# Designing an antibody against an acidic strand: a swap-by-swap account

Target: MIIGIAIQENVLYSRIHRQFGRCPWFAIYDSSSDELTYVKNAEQDSVKDAGLNVASMLIAEGVTKVVAGRFGILTADYLREQRVQMIIPLKDEMTLEGLLENINPARVSKQKL

Starting antibody (heavy and light variable domains): VH: QVQLVQSGAEVKKPGSSVKVSCKASGGSFRRLSISWVRQAPGQGLEWMGWIYPLNGETNYAQKFQGRVIITADESSNTAYMELNSLKSEDTAVYYCAKGFGKERVGGKIKPLLDFRIWGQGTMVTVSS VL: DIVLTQTPLSLPVSLGDQASISCRSSQSLLGSDGENNLHWYLQKPGQSPKLLIYKASNRYSGVPDRFSGSGSGTDFTLKISRVEAEDLGVYFCSQQTESGPATFGAGTKLELK

This is the structural model for those sequences.
């Protein structure tokens, strides 16, 4: 399963970004391999169609679920047509790491140092 | 969960070569970025290079350029580190390791070298 | 290559002590993204290194909160608020810049008095 996540920073402690198309970074997470790719959003400052262009890029990466605080109407319609699930976190302060732990509980293990 | 399991200890003569294997499991091997790091007895850690198996791209520390060859075999989910023209100072534990993932800015890929997963290490002893 | 200088090289402690380990870089580790690319590891005898802190101040998952990292630019510190027996071993700092190889400090051995 590949998930695209709008984030503020390219680190695990990053907050989930409120706006899907205008976030500075995306995290593309492959839950089967626990592999994370931080992608700089080339559309962050685009005059037009930022959300649609980002959605298209993420779909080309194999993303089937996206996470952000909100989605524009045209972007949401496009994602729905492409059968990409839109997820809005219930907590305003959800971090990337917290989200990944919910998706893959095996990420967290207590280790003796 | 990704795990890295390495080949067993080796004893080599000066001037020979060694090839250490690192088998990855629990993930998509071709998209992993795998680094090699060594540690001489009683000494610190030394990064040797990385490979990105998807496209075979490698990057080597300048100290090892020309002597190290890092490869990947997608069919066996295994990365390899080959060190040629061995000398006694190459006696070390050799680790494979991976960080959290990678960054993409435009078309450029940069593996993260914040190593959260390590192989168990392979002792290579070079003696006459 | 960026040189990382750790001090002290040996740090004798009693259990329950606070411990502080310094890592100084020959060049700034502050990236253009505002993040410091400095990491901390613990290596116990006969084991592989284990990640403690990434990007100067962020605890890796499962690392106890008695560990903290601080610093920016060229000067970084790892602190242990109350040393426990499982904290004994050798601590390494490491760095990755955009243009150079990864490098490691020489290590600091945390040991009982």
């Amino acid at each position: 399963m590949i998930i695209g996540i709008a984030i503020q920073e390219n680190v695990l402690y990053s907050r989930i970004h409120r706006q899907f198309g205008r976030c500075p970074w995306f995290a593309i997470y492959d839950s089967s391999s626990d592999e994370l790719t931080y992608v700089k959003n080339a559309e962050q400052d685009s005059v037009k169609d930022a959300g649609l262009n980002v959605a298209s890029m993420l779909i080309a990466e194999g993303v089937t679920k996206v996470v952000a605080g909100r989605f524009g109407i045209l972007t949401a319609d496009y994602l729905r047509e492409q059968r990409v699930q839109m997820i809005i976190p219930l907590k305003d302060e959800m971090t990337l790491e917290g989200l990944l732990e919910n998706i893959n509980p095996a990420r967290v293990s207590k280790q003796k140092l | 969960q990704v795990q890295l399991v390495q080949s067993g200890a080796e004893v080599k003569k000066p001037g020979s070569s060694v090839k250490v294997s690192c088998k990855a499991s629990g993930g998509s091997f071709r998209r992993l970025s795998i680094s090699w790091v060594r540690q001489a007895p009683g000494q610190g850690l030394e990064w040797m290079g990385w490979i990105y198996p998807l496209n075979g791209e490698t990057n080597y520390a300048q100290k090892f350029q020309g002597r190290v060859i890092i490869t990947a075999d997608e069919s066996s989910n295994t990365a390899y580190m080959e060190l040629n023209s061995l000398k006694s100072e190459d006696t070390a534990v050799y680790y494979c390791a991976k960080g959290f993932g990678k960054e993409r800015v435009g078309g450029k890929i940069k593996p993260l070298l914040d190593f959260r997963i390590w192989g168990q290490g392979t002792m290579v002893t070079v003696s006459s | 290559d960026i040189v990382l200088t750790q001090t002290p090289l040996s740090l004798p402690v009693s259990l329950g002590d606070q411990a502080s380990i310094s890592c100084r870089s020959s060049q700034s580790l502050l990236g253009s993204d505002g993040e410091n690319n400095l990491h901390w590891y613990l290596q116990k005898p006969g084991q592989s290194p284990k990640l403690l802190i990434y990007k100067a101040s962020n605890r890796y998952s499962g690392v106890p909160d008695r560990f903290s990292g601080s610093g920016s630019g060229t000067d970084f510190t790892l602190k242990i608020s109350r040393v426990e027996a499982e904290d004994l071993g050798v601590y390494f700092c490491s760095q990755q810049t955009e243009s150079g190889p990864a490098t490691f400090g020489a290590g600091t051995k945390l040991e009982l008095k």

The target is a dinitrogenase iron-molybdenum cofactor biosynthesis domain-containing protein from Arcticibacter, possibly only one domain of it. Every structure, contact and binding outcome below was computed, not measured, so whether any of these antibodies really binds is unknown. Residues are numbered sequentially along each chain, not by an antibody scheme.

The site centres on a target strand running from about Asp34 to Lys40. It offers backbone groups for pairing and acidic side chains at Asp34 and Glu35, with Asp30 and Glu61 nearby. Beside it lie a loop, Asn10 to Tyr13, and the chain's end, Lys112 and Leu113.

In the starting model, the third heavy-chain loop (CDR-H3) lay along the strand. Heavy Lys102 and Arg104 made backbone hydrogen bonds to it, while heavy Lys98, Lys102, Arg104 and Arg116 formed salt bridges with target acids. The light chain covered the Asn10 to Tyr13 loop and Leu113.

Each variant below was built on the best design so far, called the parent sequence.

## 1. Heavy F100M

Heavy Phe100 sits in CDR-H3. In the parent sequence it only grazed the target's Leu12 and Leu36. This swap put methionine there.

The variant was expected to be a stronger binder, and it became the new parent sequence. Met100 now rested firmly against the target's Leu12. A likely reason is that methionine's flexible, greasy side chain settles more easily against leucine than a rigid aromatic ring does.

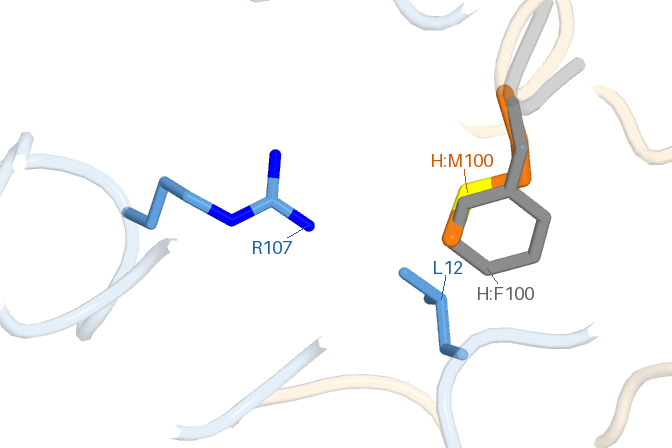
Heavy F100M, with the old side chain in gray, the new one in orange and the target's Leu12 and Arg107 in blue. The close-ups each come from a single predicted structure, whose polar contacts are dashed; some don't hold up in repeat predictions, and the text doesn't count them.

## 2. Heavy L32S/M100P

Two heavy-chain swaps came together. Leu32, in the first loop (CDR-H1), lightly touched the target's Ser33 and Glu35, and became serine. Met100, packed against the target's Leu12, became proline.

This variant was expected to be a much weaker binder, so the parent sequence stayed. The model could not place either new residue reliably against the target. Proline is stiff and lacks methionine's long side chain, which may have disturbed CDR-H3, but the pair does not show which swap did the harm.

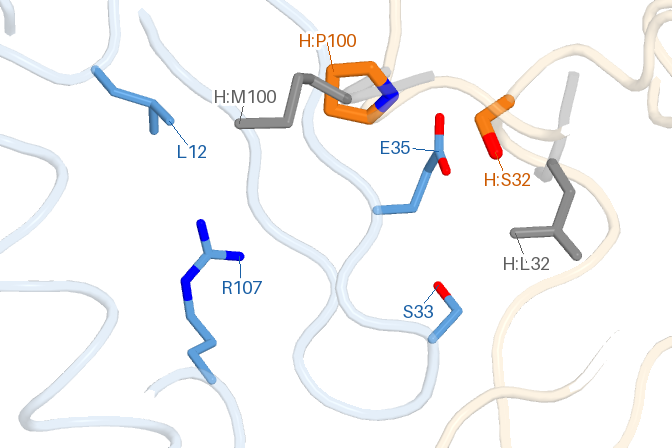
Heavy L32S/M100P, laid onto the earlier design's pose, with the target's Leu12, Ser33, Glu35 and Arg107.

## 3. Heavy K102P

Heavy Lys102 lies in the middle of CDR-H3. It formed a salt bridge with the target's Glu35, shared backbone hydrogen bonds with Leu36 and Tyr38, and both packed against and hydrogen-bonded to Thr37. Here it was replaced by proline.

Much weaker binding was predicted, and the parent sequence was kept. The new residue had no dependable placement at the interface. Proline has no positive charge to offer Glu35 and no backbone N–H to donate, so it probably could not replace what lysine had supplied.

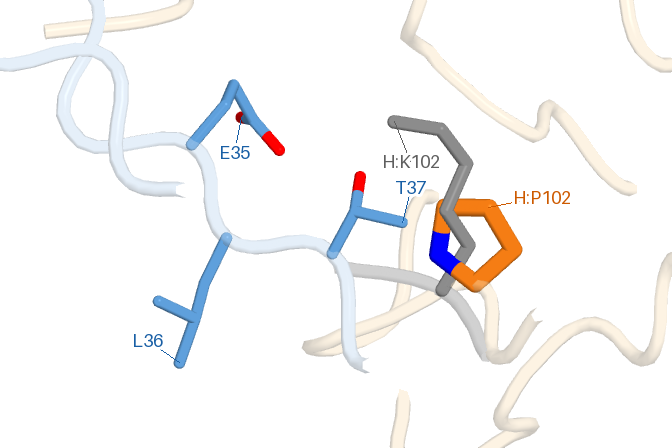
Heavy K102P, with the target's Glu35, Leu36 and Thr37.

## 4. Light E35N

Light Glu35 belongs to the first light-chain loop (CDR-L1). It packed on the target's Val11 and hydrogen-bonded to Tyr13, but its negative charge sat close to another, the target's Glu9. The swap was to asparagine.

The result was a variant expected to be a stronger binder, and it became the parent sequence. Light Asn35 hydrogen-bonded to the target's Asn10. Elsewhere, heavy Met100 gained a backbone hydrogen bond with Leu36, and heavy Glu103 shifted its packing from Tyr38 to Trp25. Removing the clash of like charges while keeping a polar side chain is the likeliest benefit.

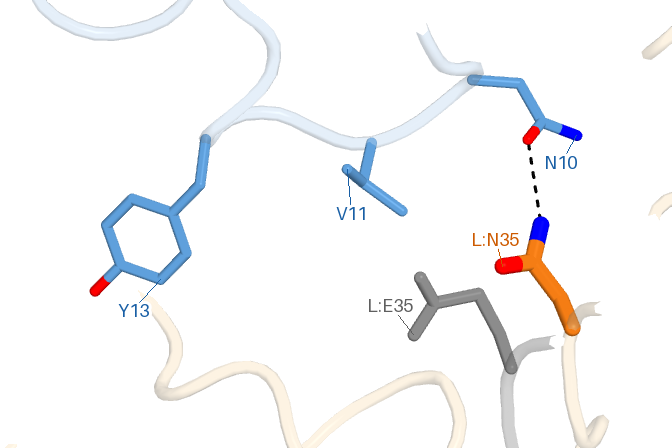
Light E35N, with the target's Asn10, Val11 and Tyr13.

## 5. Heavy S28T/V105I

Heavy Ser28, in CDR-H1, brushed the target's Asp30, Ser32 and Ser33. Heavy Val105, in CDR-H3, packed on Trp25 and Lys40. The swaps were to threonine and isoleucine, each slightly larger than the original.

Binding was predicted to be about the same, and the parent sequence did not change. Thr28 picked up a hydrogen bond to the target's Ser32, while Ile105 packed on the same two residues as valine had. Both swaps were conservative, which fits the small effect.

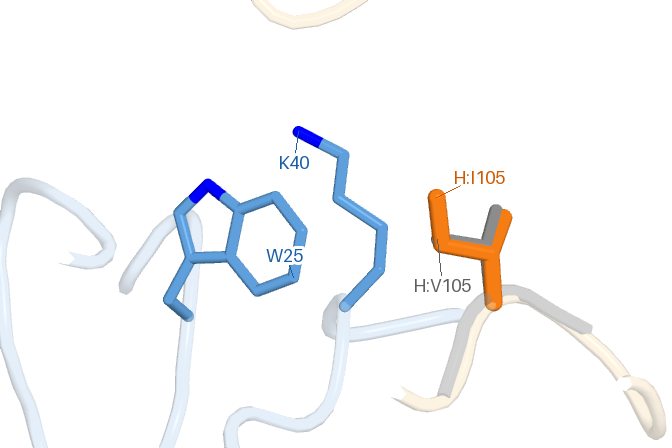
Heavy V105I from the S28T/V105I variant, with the target's Trp25 and Lys40.

## 6. Heavy L32G/V105I

The valine-to-isoleucine swap at heavy 105 returned, now paired with glycine at heavy 32. Leu32 still made only light contact with the target's Ser33 and Glu35, and Val105 still packed on Trp25 and Lys40.

This variant was expected to be a stronger binder, and both swaps were carried forward. The backbone of Gly32 hydrogen-bonded to the target's Glu35, as did that of neighbouring heavy Arg31. Heavy Ser28 formed a backbone hydrogen bond with Ser32, and Lys98 packed on Glu35. Ile105 kept valine's contacts. Glycine, with no side chain in the way, may have let CDR-H1 sit closer, though the paired swaps do not prove it.

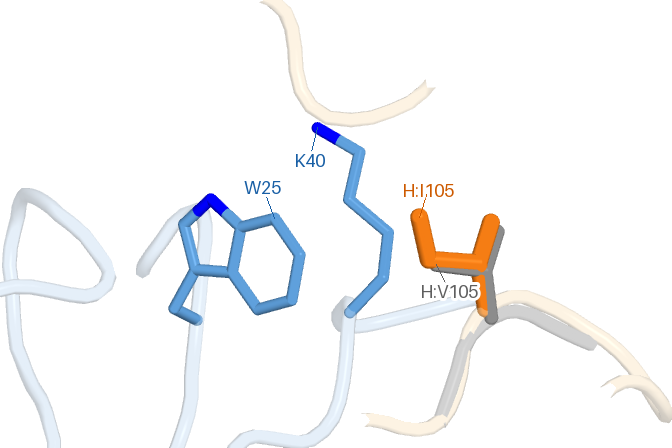
Heavy V105I from the L32G/V105I variant, with the target's Trp25 and Lys40.

## 7. Heavy G32S

This single swap tested serine at heavy 32, where the glycine backbone hydrogen-bonded to the target's Glu35.

The variant was expected to be a weaker binder, and glycine stayed. Ser32 made only slight contact with Glu35. Nearby, heavy Ser28 lost its backbone hydrogen bond with the target's Ser32, and heavy Arg31 lost its salt bridge with Asp30. Even a small side chain seems to have cost CDR-H1 some of its fit.

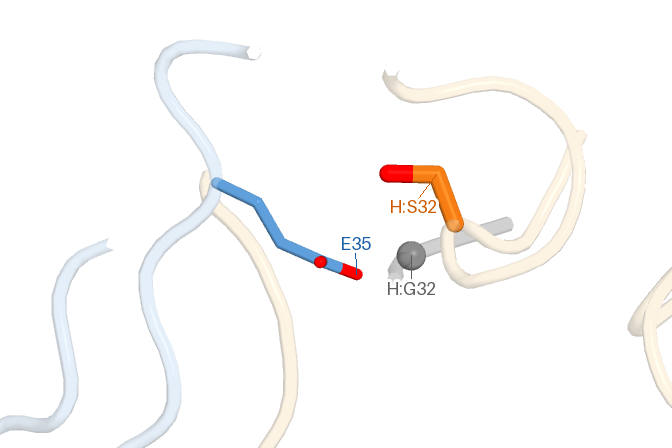
Heavy G32S, with the target's Glu35.

## 8. Heavy M100F/light Y60F

One swap fell on each chain. Heavy Met100 packed on the target's Leu12 and shared a backbone hydrogen bond with Leu36; it became phenylalanine. Light Tyr60, in the second light-chain loop (CDR-L2), also packed on Leu12, and became phenylalanine too.

Predicted binding was much weaker, so the parent sequence stood. Heavy Phe100 packed on both Leu12 and Leu36, yet light Phe60 lost lasting contact with the target, and several CDR-H1 contacts disappeared. The contacts do not fully explain so large a drop, nor can it be assigned to either swap.

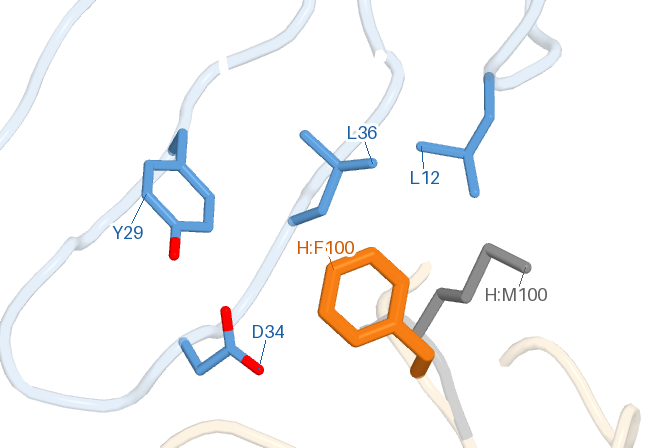
Heavy M100F from the M100F/light Y60F variant, with the target's Leu12, Tyr29, Asp34 and Leu36.

## 9. Heavy S28T

Threonine was tried again at heavy 28, this time alone. Ser28 held a backbone hydrogen bond with the target's Ser32.

No real change in binding was predicted, and the parent sequence kept its serine. Thr28 preserved the backbone hydrogen bond, while heavy Arg31 turned from packing on Asp30 towards a salt bridge with Glu61. One extra methyl group appears to be tolerated here.

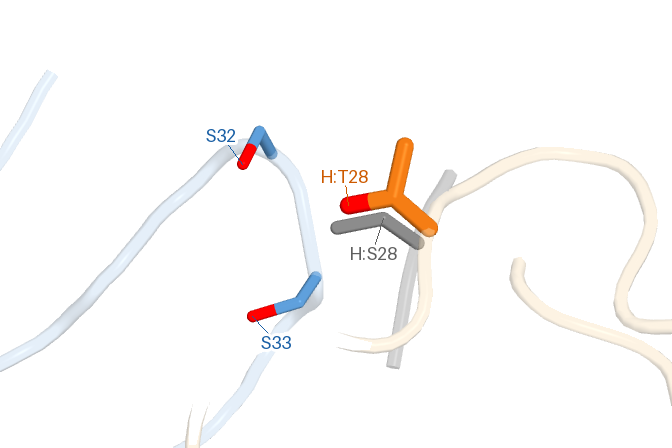
Heavy S28T, with the target's Ser32 and Ser33.

## 10. Heavy R31Y

Heavy Arg31, in CDR-H1, packed on the target's Asp30 and Glu35. It also formed a salt bridge with Asp30 and a backbone hydrogen bond to Glu35. The swap replaced it with tyrosine.

This variant was expected to be a much weaker binder and was not carried forward. Tyr31 could not be placed with any certainty. Tyrosine is bulky but carries no positive charge, so it could not restore arginine's attraction to these acids.

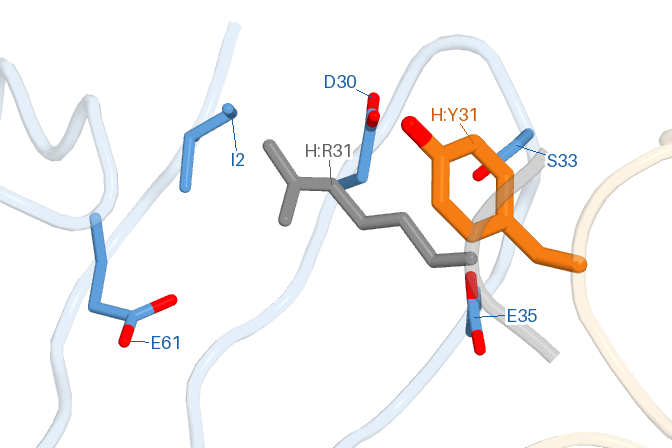
Heavy R31Y, with the target's Ile2, Asp30, Ser33, Glu35 and Glu61.

## 11. Light N37Y

Light Asn37, in CDR-L1, had no lasting contact with the target. Tyrosine offered a larger side chain with an aromatic ring.

The prediction was for nearly equal binding, and the parent sequence remained. Tyr37 just reached the target's Asn10, and heavy Glu103 moved its packing from Trp25 back to Tyr38. The added bulk apparently found little to grip.

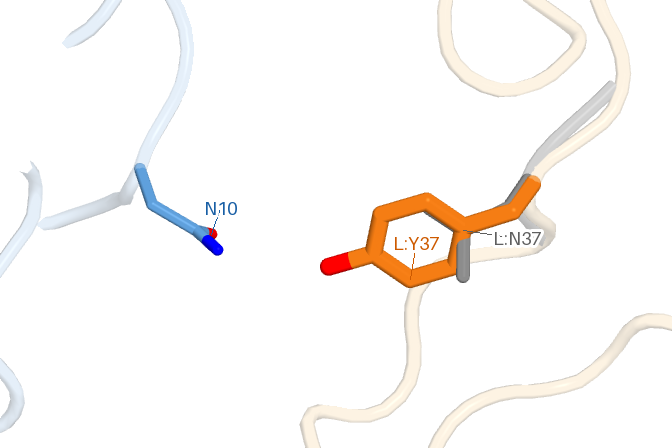
Light N37Y, with the target's Asn10.

## 12. Light R59L

Light Arg59, in CDR-L2, touched the target's Tyr13 only lightly. Leucine replaced its long, charged side chain with a shorter, greasy one.

Once more, binding was predicted to be about the same, and arginine stayed. Leu59 did pack on Tyr13, but that extra contact brought no clear predicted gain. The contacts alone do not say why.

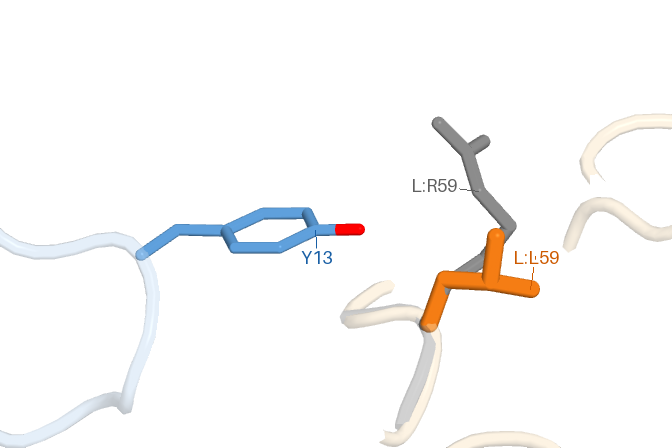
Light R59L, with the target's Tyr13.

## 13. Light D33S

Light Asp33, in CDR-L1, hydrogen-bonded to the target's Asn10 and packed on Trp25. The swap was to serine, which is smaller and uncharged.

The variant was expected to bind about as well as the parent sequence, which was retained. Ser33 still packed on Trp25 but lost the hydrogen bond to Asn10. That bond may matter little, since light Asn35 also reaches Asn10 in the parent sequence.

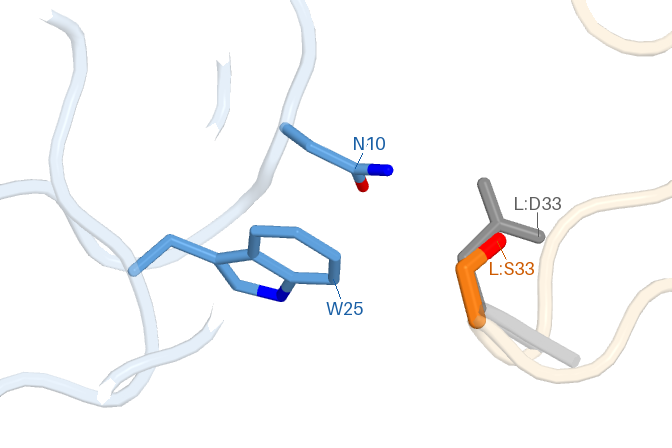
Light D33S, with the target's Asn10 and Trp25.

## 14. Heavy S28Y

Heavy Ser28, with its backbone hydrogen bond to the target's Ser32, was swapped for tyrosine, a far larger residue.

A much weaker binder was expected, and serine was kept. Tyr28 merely skimmed Ser32 and Ser33. The backbone hydrogen bonds from heavy Arg31 and Gly32 to Glu35 vanished, as did Lys98's packing there. The ring was probably too bulky for this close approach.

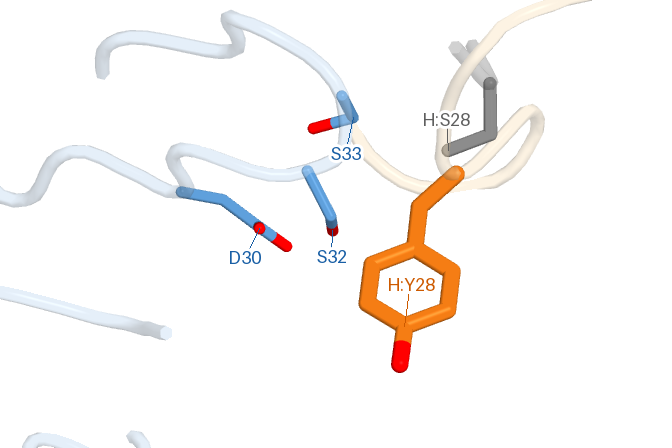
Heavy S28Y, with the target's Asp30, Ser32 and Ser33.

## The best design

The overall best was the variant from section 6. It carries heavy F100M, L32G and V105I together with light E35N, and was expected to be a much stronger binder than the starting antibody.

Final antibody: VH: QVQLVQSGAEVKKPGSSVKVSCKASGGSFRRGSISWVRQAPGQGLEWMGWIYPLNGETNYAQKFQGRVIITADESSNTAYMELNSLKSEDTAVYYCAKGMGKERIGGKIKPLLDFRIWGQGTMVTVSS VL: DIVLTQTPLSLPVSLGDQASISCRSSQSLLGSDGNNNLHWYLQKPGQSPKLLIYKASNRYSGVPDRFSGSGSGTDFTLKISRVEAEDLGVYFCSQQTESGPATFGAGTKLELK

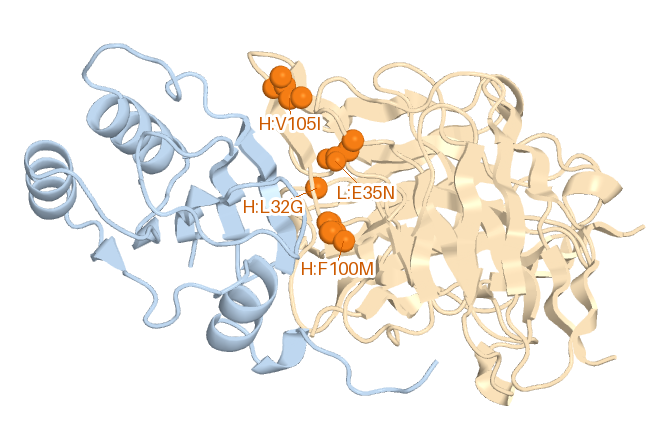
The whole final complex, with the target in pale blue, the binder in pale orange and the side chains that differ from the start as orange spheres.

## What this target wants from a binder

The predictions favor a positively charged heavy chain laid along the acidic strand. Lysine at heavy 102 and arginine at heavy 31 suited the target's Glu35 and Asp30; proline at 102 and tyrosine at 31 were both predicted to be costly. Heavy Lys98, Arg104 and Arg116 make similar charged contacts in the model, but were never varied.

CDR-H1 seems to need small residues where it meets the strand. Serine or threonine served at heavy 28, while tyrosine did not. At heavy 32, glycine was favored over serine; its advantage over leucine is less certain, because that swap came with V105I.

At heavy 100, the predictions favor flexible, greasy methionine over phenylalanine. Proline fared badly there, but only alongside another swap. Heavy 105 wants a greasy, branched side chain against Trp25 and Lys40, with little evidence separating valine from isoleucine.

On the light chain, position 35 favored neutral, polar asparagine over glutamate, which sat near the target's Glu9. Positions 33, 37 and 59 tolerated the swaps tried, so they look like poor places to seek large gains. Above all, avoid adding negative charge near the target's acids, bulk in CDR-H1, or proline in the part of CDR-H3 that pairs with the strand.